# Reading a Charged Helical Face: An Antibody Fv Worked Through by Question and Answer

The surface to be covered is mostly positive. Helices present a row of lysines and an arginine, with one aspartate among them, and loops beside them add greasy side chains, a tyrosine, a histidine and another arginine. It belongs to a DUF3077 domain-containing protein from Pseudomonas. The binder is an antibody Fv, a VH and a VL domain. Everything said here about structure or binding is a computed inference; none of it has been observed in an experiment.

Target sequence: MTDQPELKTIGLTPAIYCADQPLFHVTRGVPLGDALAMASDFLFLAKKLNEDAAYATDTDRHSWAAHYLTAMSKAVVDDAVKVLTRDRKVAPMSKQAAEVEE

Starting VH and VL: VH: DVQLQESGPGLVKPSQSLSLTCSVTGYSITSGGNWSWIRQFPGNKLEWMGYIDKQGGIEFNPSLKSRFSITRDTSKNQFFLKLNSVTTEDTATYYCTRVDESTFAADFWGQGTSVTVSS VL: DIQLTQTTSSLSASLGDRVTISCRASQDLDNFLNWYQQKPDGTVKLLIYYATNLQSGVPSRFTASGSGRDYSLAISNLEQEDIATYFCQQGYEYPFTFGGGTKLEIK

Here is the predicted structure of the unmutated complex.
């Protein structure tokens, strides 16, 4: 069988809050590899901003930028964990499709 | 073994606030799950009201028009519903549930508590 | 909001029968469809999650199928304990919604 579906983000995972209400959620249907690659890039930028802040003054902008990059990365990772957890629990789609075709 | 139990008053007067408690045993509400309130109206219609997740983030049904709030006390392993400005249309059986984070299925339910809104 | 339609509100069947309960969604759910059993005393339990997966502790005579907009729950070899109302629920988008229920009675 060659119809293994590509894993994609579930969505519904809050990324950023405005007060107590979610402002953004992870977008549904993004290929998981692409989403995780972007999260890795965000974490790299947050790391660099934290390094820069360690050697500077007036660095509250660095802290806020790193905070939001980290929050977005975390939301993508949390969504990906949900995808992988569901994938382990459920019957493979290819098995279900094959049973129907038989 | 995860168990949920609702508690609170069974009778509330119109225009007052409804407050309910869900006590959870056998699983920490900070370890996982979406800790949710679902109500069932007379005539069997079920309505998802909202949840609080393991980190304290909330999602809610916009039809409740900010009358609904959900909070928790992690030291007591409890979560709470507050519904303001109730009317007779809020008469229902209220369930607390754990909703699975990956399938959004309610895999554990409390027994339900009947709430009547009447003068 | 996603509407879930269970067109049969009430079923009557005999012990040992096989019955099928349908649920139709107003849009594709990508298999985010769950099934619940509510006993006459109000007790609710999950039967099926993510369209076809049997919850732990649920008898194997419960099966489910479907995809896209159309889903069904089948109960084989009906037993007296199967007297209940059956609900579908979508977990695809907020707000999560339920079908109107199908009440099963056994003659």
């Amino acid at each position: 069988m060659t119809d293994q579906p590509e894993l994609k983000t579930i969505g519904l995972t809050p990324a950023i809050y405005c007060a107590d209400q979610p402002l953004f959620h992870v977008t549904r249907g993004v290929p998981l590899g692409d989403a995780l690659a972007m999260a890795s890039d965000f974490l790299f930028l947050a790391k660099k901003l934290n390094e820069d802040a360690a050697y500077a003054t007036d660095t509250d902008r660095h802290s806020w930028a790193a905070h939001y990059l980290t929050a977005m990365s975390k939301a993508v990772v949390d969504d990906a964990v949900k995808v992988l957890t569901r994938d382990r629990k459920v019957a493979p789609m290819s098995k279900q499709a094959a049973e129907v075709e038989e | 073994d995860v168990q949920l139990q609702e508690s609170g008053p069974g009778l509330v007067k119109p225009s007052q606030s409804l407050s309910l408690t869900c006590s959870v045993t056998g699983y920490s509400i900070t370890s996982g799950g979406n800790w949710s309130w679902i109500r069932q109206f007379p005539g069997n219609k079920l309505e998802w009201m909202g949840y609080i997740d393991k980190q304290g983030g909330i999602e809610f049904n916009p039809s409740l028009k900010s009358r609904f709030s959900i909070t928790r006390d992690t030291s007591k392993n409890q979560f709470f519903l507050k519904l303001n400005s109730v009317t007779t249309e809020d008469t229902a059986t209220y369930y607390c549930t754990r909703v699975d984070e990956s399938t959004f299925a309610a895999d554990f339910w409390g027994q339900g508590t009947s709430v009547t809104v009447s003068s | 909001d996603i509407q879930l339609t269970q067109t049969t509100s009430s079923l009557s069947a005999s012990l040992g029968d096989r019955v099928t309960i349908s649920c139709r969604a107003s849009q594709d759910l990508d298999n985010f469809l769950n099934w619940y059993q509510q006993k006459p005393d109000g007790t609710v339990k999950l039967l099926i999650y993510y369209a076809t997966n049997l919850q732990s502790g649920v008898p194997s005579r419960f099966t489910a199928s479907g995809s896209g907009r159309d889903y069904s729950l089948a109960i084989s070899n009906l037993e007296q304990e199967d007297i209940a109302t059956y609900f579908c629920q979508q977990g695809y988008e907020y707000p999560f919604t339920f079908g109107g229920g199908t009440k099963l009675e056994i003659k």

Numbering runs sequentially along each chain. On the target, the helices contribute K74, D78, K82, T85, R86, K89 and V90, and the loops contribute I10, L12, Y17, P22, H25 and R28. In the starting model, VH Q55 hydrogen-bonds to K74, E59 to H25, and D100 forms a salt bridge with K89. VH F104 and VL F32 cover I10, while VL Y94 and F96 sit against L12. Each variant below is compared with the parent sequence, meaning the best design so far.

## 1. VH S102Y + VL Y50T

Problem: In the parent sequence, VH S102, in CDR-H3, lies against target K82, T85 and R86. VL Y50, in CDR-L2, stacks against R86. What happens when the serine becomes a large aromatic and the tyrosine a small threonine?

Solution: The variant is predicted to impair binding, so the parent sequence stays. Y102 reaches V81, K82 and T85 but leaves R86, and T50 has no steady contact. VH Q55 and D100 also lose their bonds to K74 and K89. A likely reason is that these polar links are worth more than the added aromatic surface, though the two mutations can't be separated.

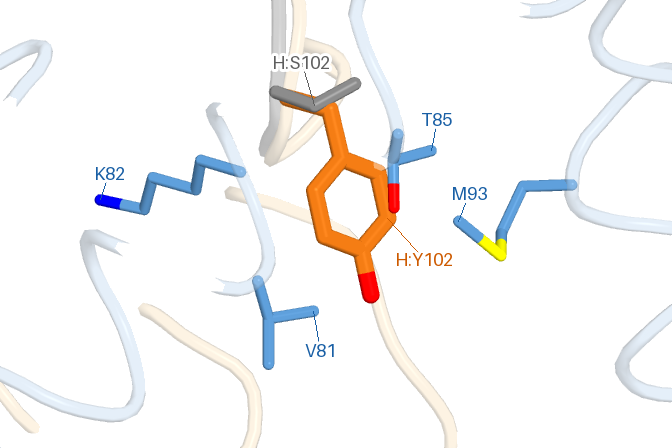
Close-up of VH S102Y with the old binder laid onto the new pose, showing target V81, K82, T85 and M93; the old side chain is gray, the new one orange and the target's residues blue. The close-ups each come from a single predicted structure, whose polar contacts are dashed; only those that persist from model to model count as bonds in the text.

## 2. VH S102N

Problem: The same serine, beside K82, T85 and R86, now becomes asparagine, which is slightly larger and more polar. Does a side chain with more hydrogen-bonding capacity help here?

Solution: Binding is predicted to be impaired, and the parent sequence is kept. N102 does gain a hydrogen bond to the backbone of K82 and still touches K82 and T85, but it no longer packs against R86. Elsewhere, Q55 loses its bond to K74. That loss may outweigh the gain, but the contacts don't settle the matter.

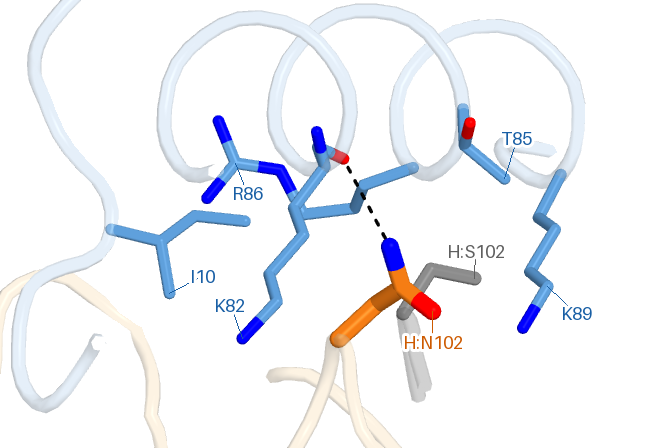
Close-up of VH S102N with target I10, K82, T85, R86 and K89.

## 3. VH Q55I

Problem: VH Q55, in CDR-H2, hydrogen-bonds to K74. Isoleucine is greasy and has no polar group on its side chain. Can it hold this spot?

Solution: The mutation is predicted to impair binding, and the parent sequence stands. I55 makes only a glancing contact with Y17, and the bond to K74 is gone. With a single change, the inference is fairly direct: a hydrophobic side chain can't satisfy a lysine's charge.

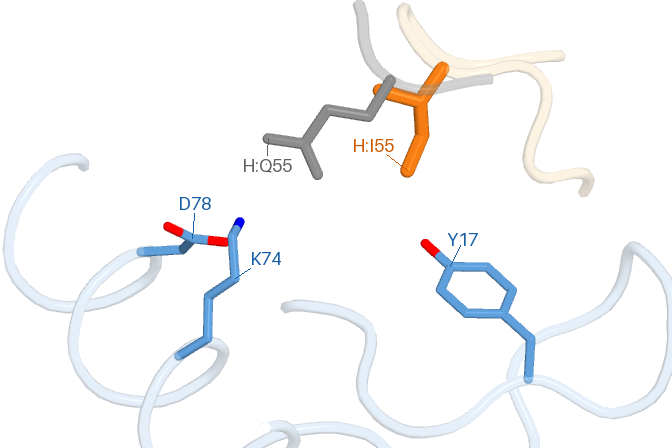
Close-up of VH Q55I with target Y17, K74 and D78.

## 4. VL T52L + VL Y92L

Problem: VL T52, in CDR-L2, has no steady contact with the target. VL Y92, in CDR-L3, packs on R28 and hydrogen-bonds to it through its own backbone. Would leucine serve at both positions?

Solution: This variant is also predicted to impair binding, and the parent sequence is unchanged. L92 still packs on R28 but loses the backbone bond, while L52 only grazes M93. Q55 again loses its bond to K74. Leucine offers R28 no aromatic ring, which may matter, but the pair is tested only together.

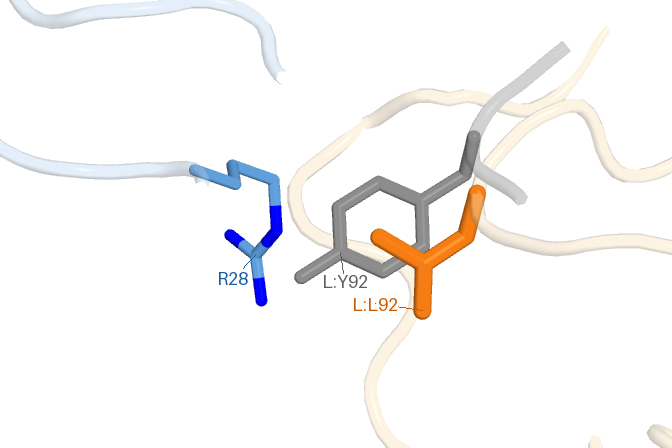
Close-up of VL Y92L with target R28.

## 5. VH T103H + VL G91N

Problem: VH T103, in CDR-H3, lightly touches R86, and VL G91, in CDR-L3, lightly touches L12. Neither is a major contact. Are they free to become histidine and asparagine?

Solution: The variant is predicted to impair binding by a large margin, and the parent sequence remains. The model doesn't settle on a trustworthy arrangement, so there are no new contacts to interpret. Both side chains are bulkier than those they replace, which may disturb the loops, but nothing shows which one is responsible.

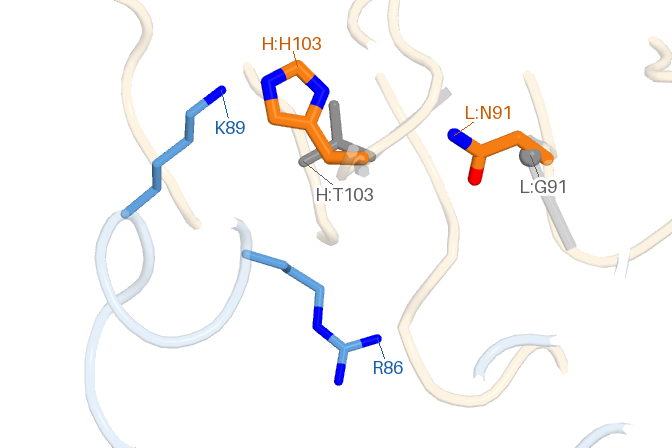
Close-up of VH T103H and VL G91N, the variant laid onto the earlier design's pose, with target R86 and K89.

## 6. VH S102T + VL N53A + VL E93F

Problem: S102 keeps its contacts with K82, T85 and R86. VL N53 packs on V90, and VL E93 brushes L12 and R28. What if these become threonine, alanine and phenylalanine?

Solution: Weaker binding is predicted, so the parent sequence carries on. F93 now packs on L12, but T102 touches only K82 and A53 barely meets V90. Q55 also loses K74, although VH D53 gains a hydrogen bond to Y17. The smaller side chain at 53 plausibly gives up surface; no single mutation can be blamed.

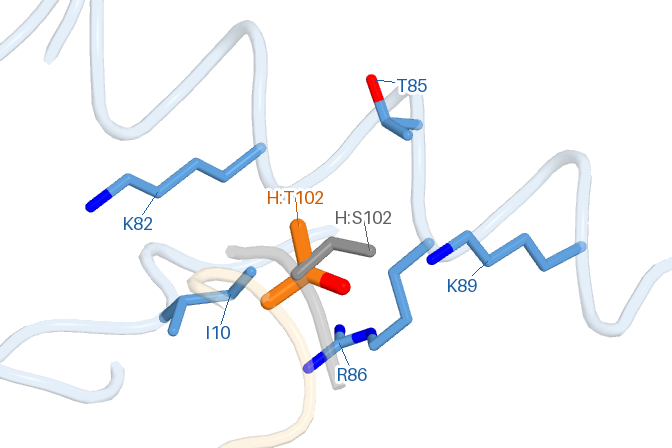
Close-up of VH S102T with target I10, K82, T85, R86 and K89.

## 7. VH Q55W + VL Y94M

Problem: Q55 holds K74 by a hydrogen bond. VL Y94, in CDR-L3, packs on L12 and hydrogen-bonds to its backbone. Can tryptophan and methionine take over?

Solution: The pair is predicted to impair binding, and the parent sequence is retained. W55 scarcely touches K74, and M94 keeps the packing on L12 but not the hydrogen bond. Size at 55 doesn't seem to replace a polar partner for the lysine, though M94 may share the blame.

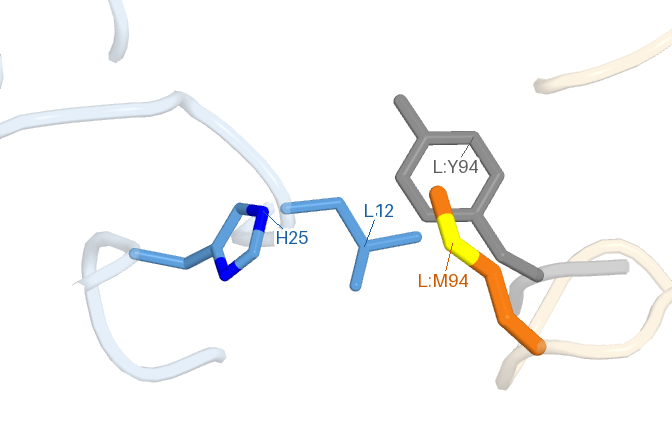
Close-up of VL Y94M with target L12 and H25.

## 8. VH Q55E

Problem: Q55 still bonds to K74, with D78 close by on the same helix. Glutamate is nearly the same size as glutamine but carries a negative charge. Does the charge help or hurt?

Solution: This mutation is predicted to improve binding, and Q55E joins the parent sequence. E55 forms a salt bridge with K74, despite lying near the like-charged D78. The probable reason is simple: attraction to the lysine outweighs repulsion from the aspartate.

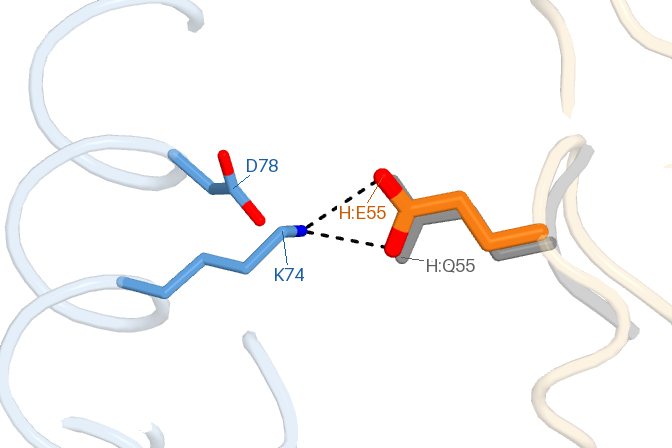
Close-up of VH Q55E with target K74 and D78.

## 9. VH E59Q + VL Y92V

Problem: VH E59, in CDR-H2, packs on P22 and H25 and hydrogen-bonds to H25. VL Y92 packs on R28 and bonds to it through its backbone. Can glutamine and valine replace them?

Solution: Predicted binding is impaired, and the parent sequence stays as it is. Q59 makes only light contacts with Q21, P22 and H25. V92 keeps the backbone bond but not the packing on R28. Loss of charge at 59 and of the aromatic ring at 92 could both contribute.

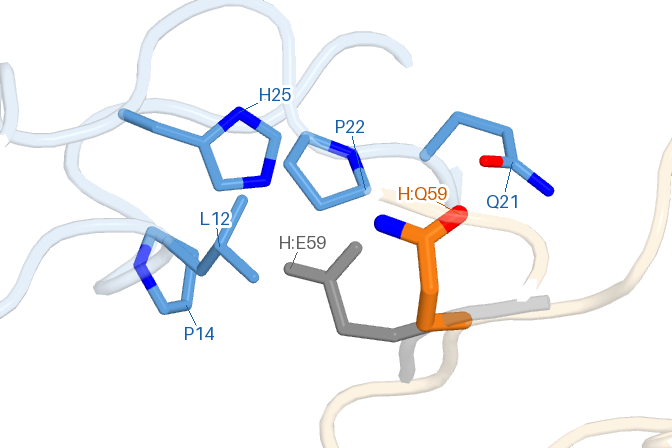
Close-up of VH E59Q with target L12, P14, Q21, P22 and H25.

## 10. VH S102T + VL N53I

Problem: In the current parent sequence, S102 packs on K82 and R86, and N53 on V90. Threonine adds a methyl group, and isoleucine should suit a valine neighbor. Is that enough?

Solution: The variant is predicted to impair binding, leaving the parent sequence in place. Yet T102 touches K82, T85 and R86, and I53 still packs on V90. The listed contacts look as good as before, so they don't explain the result.

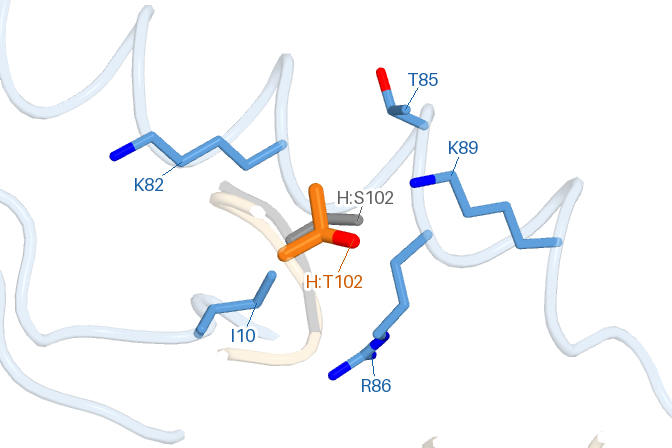
Close-up of VH S102T with target I10, K82, T85, R86 and K89.

## 11. VL Y94F

Problem: Y94 packs on L12 and hydrogen-bonds to its backbone. Phenylalanine keeps the ring but drops the hydroxyl. How much is that hydroxyl worth?

Solution: Binding is predicted to be essentially unchanged, and the parent sequence keeps its tyrosine. F94 still packs on L12 without the hydrogen bond. The ring probably does most of the work here, although a new bond from VL Y50 to R86 may also compensate.

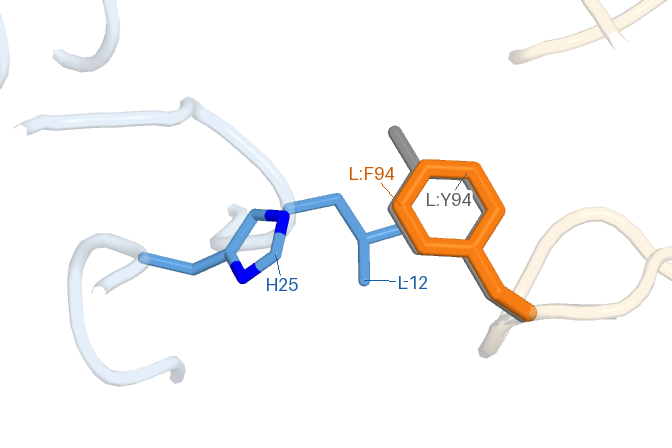
Close-up of VL Y94F with target L12 and H25.

## 12. VL Y50W + VL Y92Q

Problem: Y50 packs on R86 and V90. Y92 packs on R28 and makes its backbone hydrogen bond. What do a larger ring at 50 and a polar chain at 92 do?

Solution: The two mutations together are predicted to impair binding, and the parent sequence holds. W50 keeps both neighbors, and Q92 even adds a hydrogen bond to R28. The contacts don't account for the loss, a reminder that more bonds need not mean a better predicted binder.

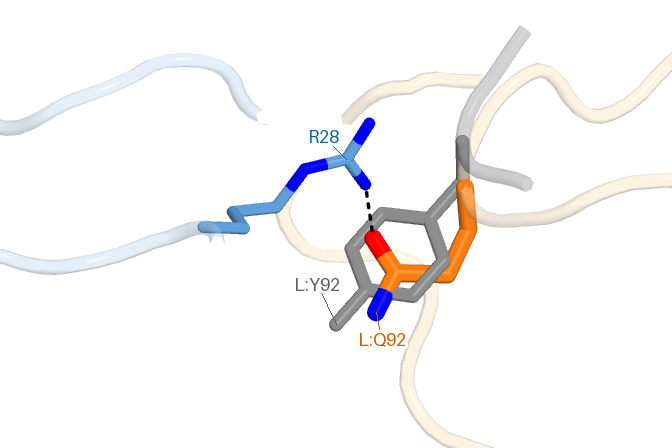
Close-up of VL Y92Q with target R28.

## 13. VH E101Y + VL Y94F

Problem: VH E101, in CDR-H3, packs on K82, while Y94 holds L12 as before. Can an aromatic residue stand in for the acid, alongside the phenylalanine already seen at 94?

Solution: No real change in binding is predicted, and the parent sequence is not replaced. Y101 packs on K82 and T85 and hydrogen-bonds to T85, while F94 stays on L12. The new contacts with T85 may make up for the lost negative charge.

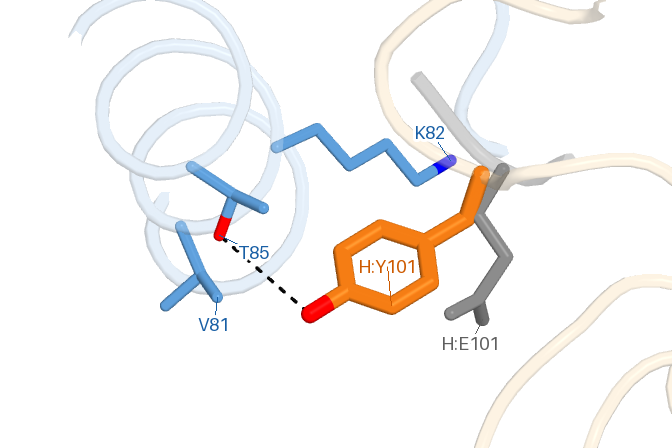
Close-up of VH E101Y with target V81, K82 and T85.

## 14. VH I58P + VH F104R

Problem: VH I58, in CDR-H2, hydrogen-bonds to Y17 through its backbone. VH F104, in CDR-H3, packs on I10 and L12. Proline is rigid, and arginine would bring a positive charge near R28. Is that a sound trade?

Solution: The variant is predicted to improve binding, and both mutations enter the parent sequence. P58 packs on Y17 and D20. R104 still covers I10 and L12 and adds hydrogen bonds to the backbone of I10 and G11. Those bonds may offset the nearby like charge, but the share of each mutation is unknown.

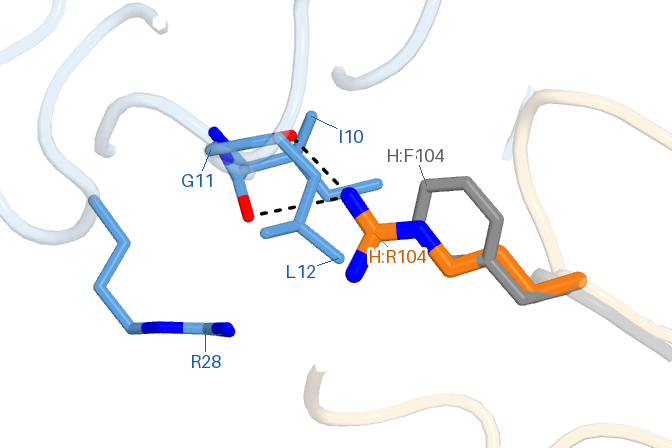
Close-up of VH F104R with target I10, G11, L12 and R28.

## 15. VH F60N + VL F32W + VL Y49F

Problem: VH F60 barely touches D20. VL F32, in CDR-L1, packs on I10, and the framework residue VL Y49 packs on K89. What do asparagine, tryptophan and phenylalanine change?

Solution: Together they are predicted to improve binding, and all three are carried forward. N60 only brushes Q21, and F49 still packs on K89. W32 now covers R86 as well as I10, as its larger ring allows. VH E101 also gains a salt bridge with K82. The wider aromatic reach is a plausible cause, not an isolated one.

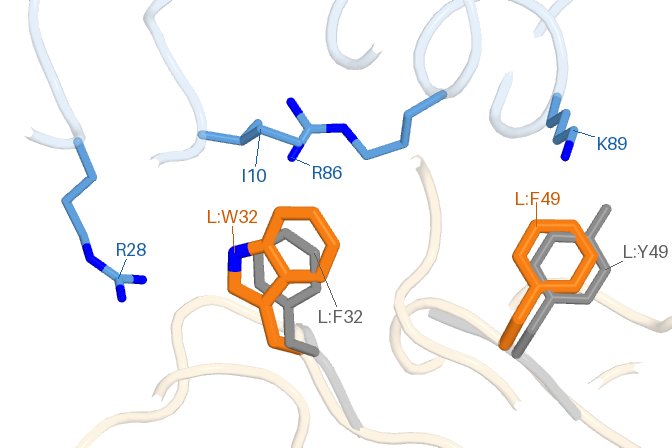
Close-up of VL F32W and VL Y49F with target I10, R28, R86 and K89.

## 16. VH P58I + VH T103D

Problem: P58 now packs on Y17 and D20, with a backbone hydrogen bond to Y17. T103 lightly touches K89. Isoleucine returns at 58, and aspartate offers K89 a negative charge. Does the new charge pay?

Solution: The variant is predicted to impair binding, so the parent sequence keeps P58 and T103. D103 does form a salt bridge with K89, but I58 loses Y17 and packs only on D20. Since D100 already pairs with K89, a second acid may add little.

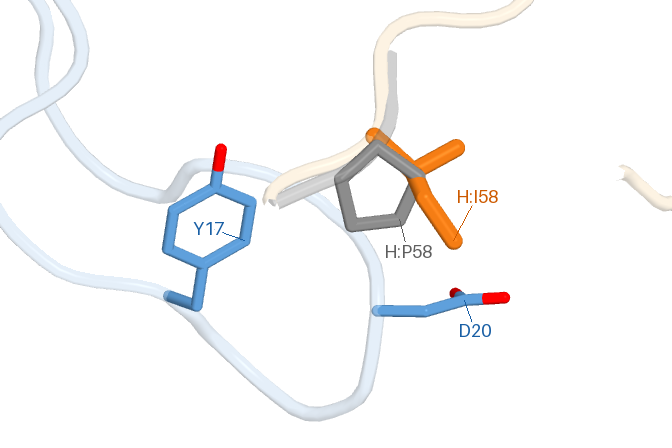
Close-up of VH P58I with target Y17 and D20.

## 17. VH D100A + VL Y50R + VL Y92R

Problem: D100 forms a salt bridge with K89. Y50 packs on R86 and V90 and hydrogen-bonds to R86, and Y92 packs on R28 and bonds to it through its backbone. What follows when the acid becomes alanine and both tyrosines become arginine?

Solution: A large impairment of binding is predicted, and the parent sequence stands. The model finds no arrangement it can trust, so new contacts can't be read. Removing a negative charge and adding two positive ones beside a positive surface likely causes repulsion, though the three effects are not separated.

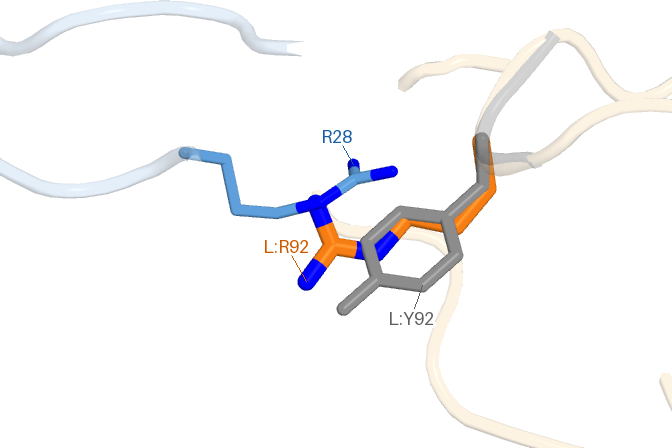
Close-up of VL Y92R, the variant laid onto the earlier design's pose, with target R28.

## The design that results

The best design is the parent sequence reached with F60N + F32W + Y49F, which also carries Q55E, I58P and F104R. It is predicted to bind far better than the starting design, and its modelled interface is confident.

Final VH and VL: VH: DVQLQESGPGLVKPSQSLSLTCSVTGYSITSGGNWSWIRQFPGNKLEWMGYIDKEGGPENNPSLKSRFSITRDTSKNQFFLKLNSVTTEDTATYYCTRVDESTRAADFWGQGTSVTVSS VL: DIQLTQTTSSLSASLGDRVTISCRASQDLDNWLNWYQQKPDGTVKLLIFYATNLQSGVPSRFTASGSGRDYSLAISNLEQEDIATYFCQQGYEYPFTFGGGTKLEIK

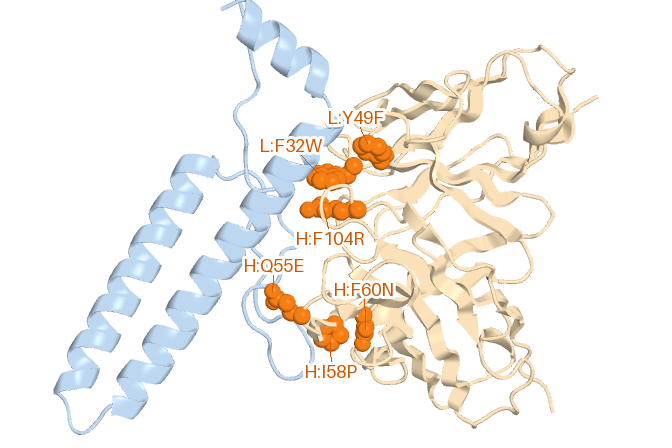
The whole final complex, target pale blue and binder pale orange, with the side chains that differ from the start shown as orange spheres.

## What this target wants from a binder

The predictions favor acids facing the target's lysines. VH 55 is the clearest case: glutamate, tested alone, beats glutamine at K74, isoleucine alone does worse, and tryptophan fails in a pair. D100 at K89 and E59 at H25 look worth keeping, though they are replaced only in combinations. E101 is less strict, since tyrosine there, paired with Y94F, leaves predicted binding about level. An extra acid at 103 does not rescue its variant.

The VL side calls for aromatic rings. Y50 and Y92 lie over R86 and R28, and every variant that changes either one is predicted to be worse, always with other mutations present. Position 94 needs its ring against L12 more than its hydroxyl. Tryptophan at 32 and phenylalanine at 49 belong to a favorable set, without individual proof.

At VH 102, small serine is the safest choice: asparagine alone is worse, as are the variants containing tyrosine or threonine. Proline at 58 and arginine at 104 are favored as a pair, the latter showing that a positive residue can work where it also finds backbone to bond with. What the predictions advise against is a greasy side chain facing K74, and, more tentatively, added positive charge near R28 and R86 or bulk at VH 103 and VL 91.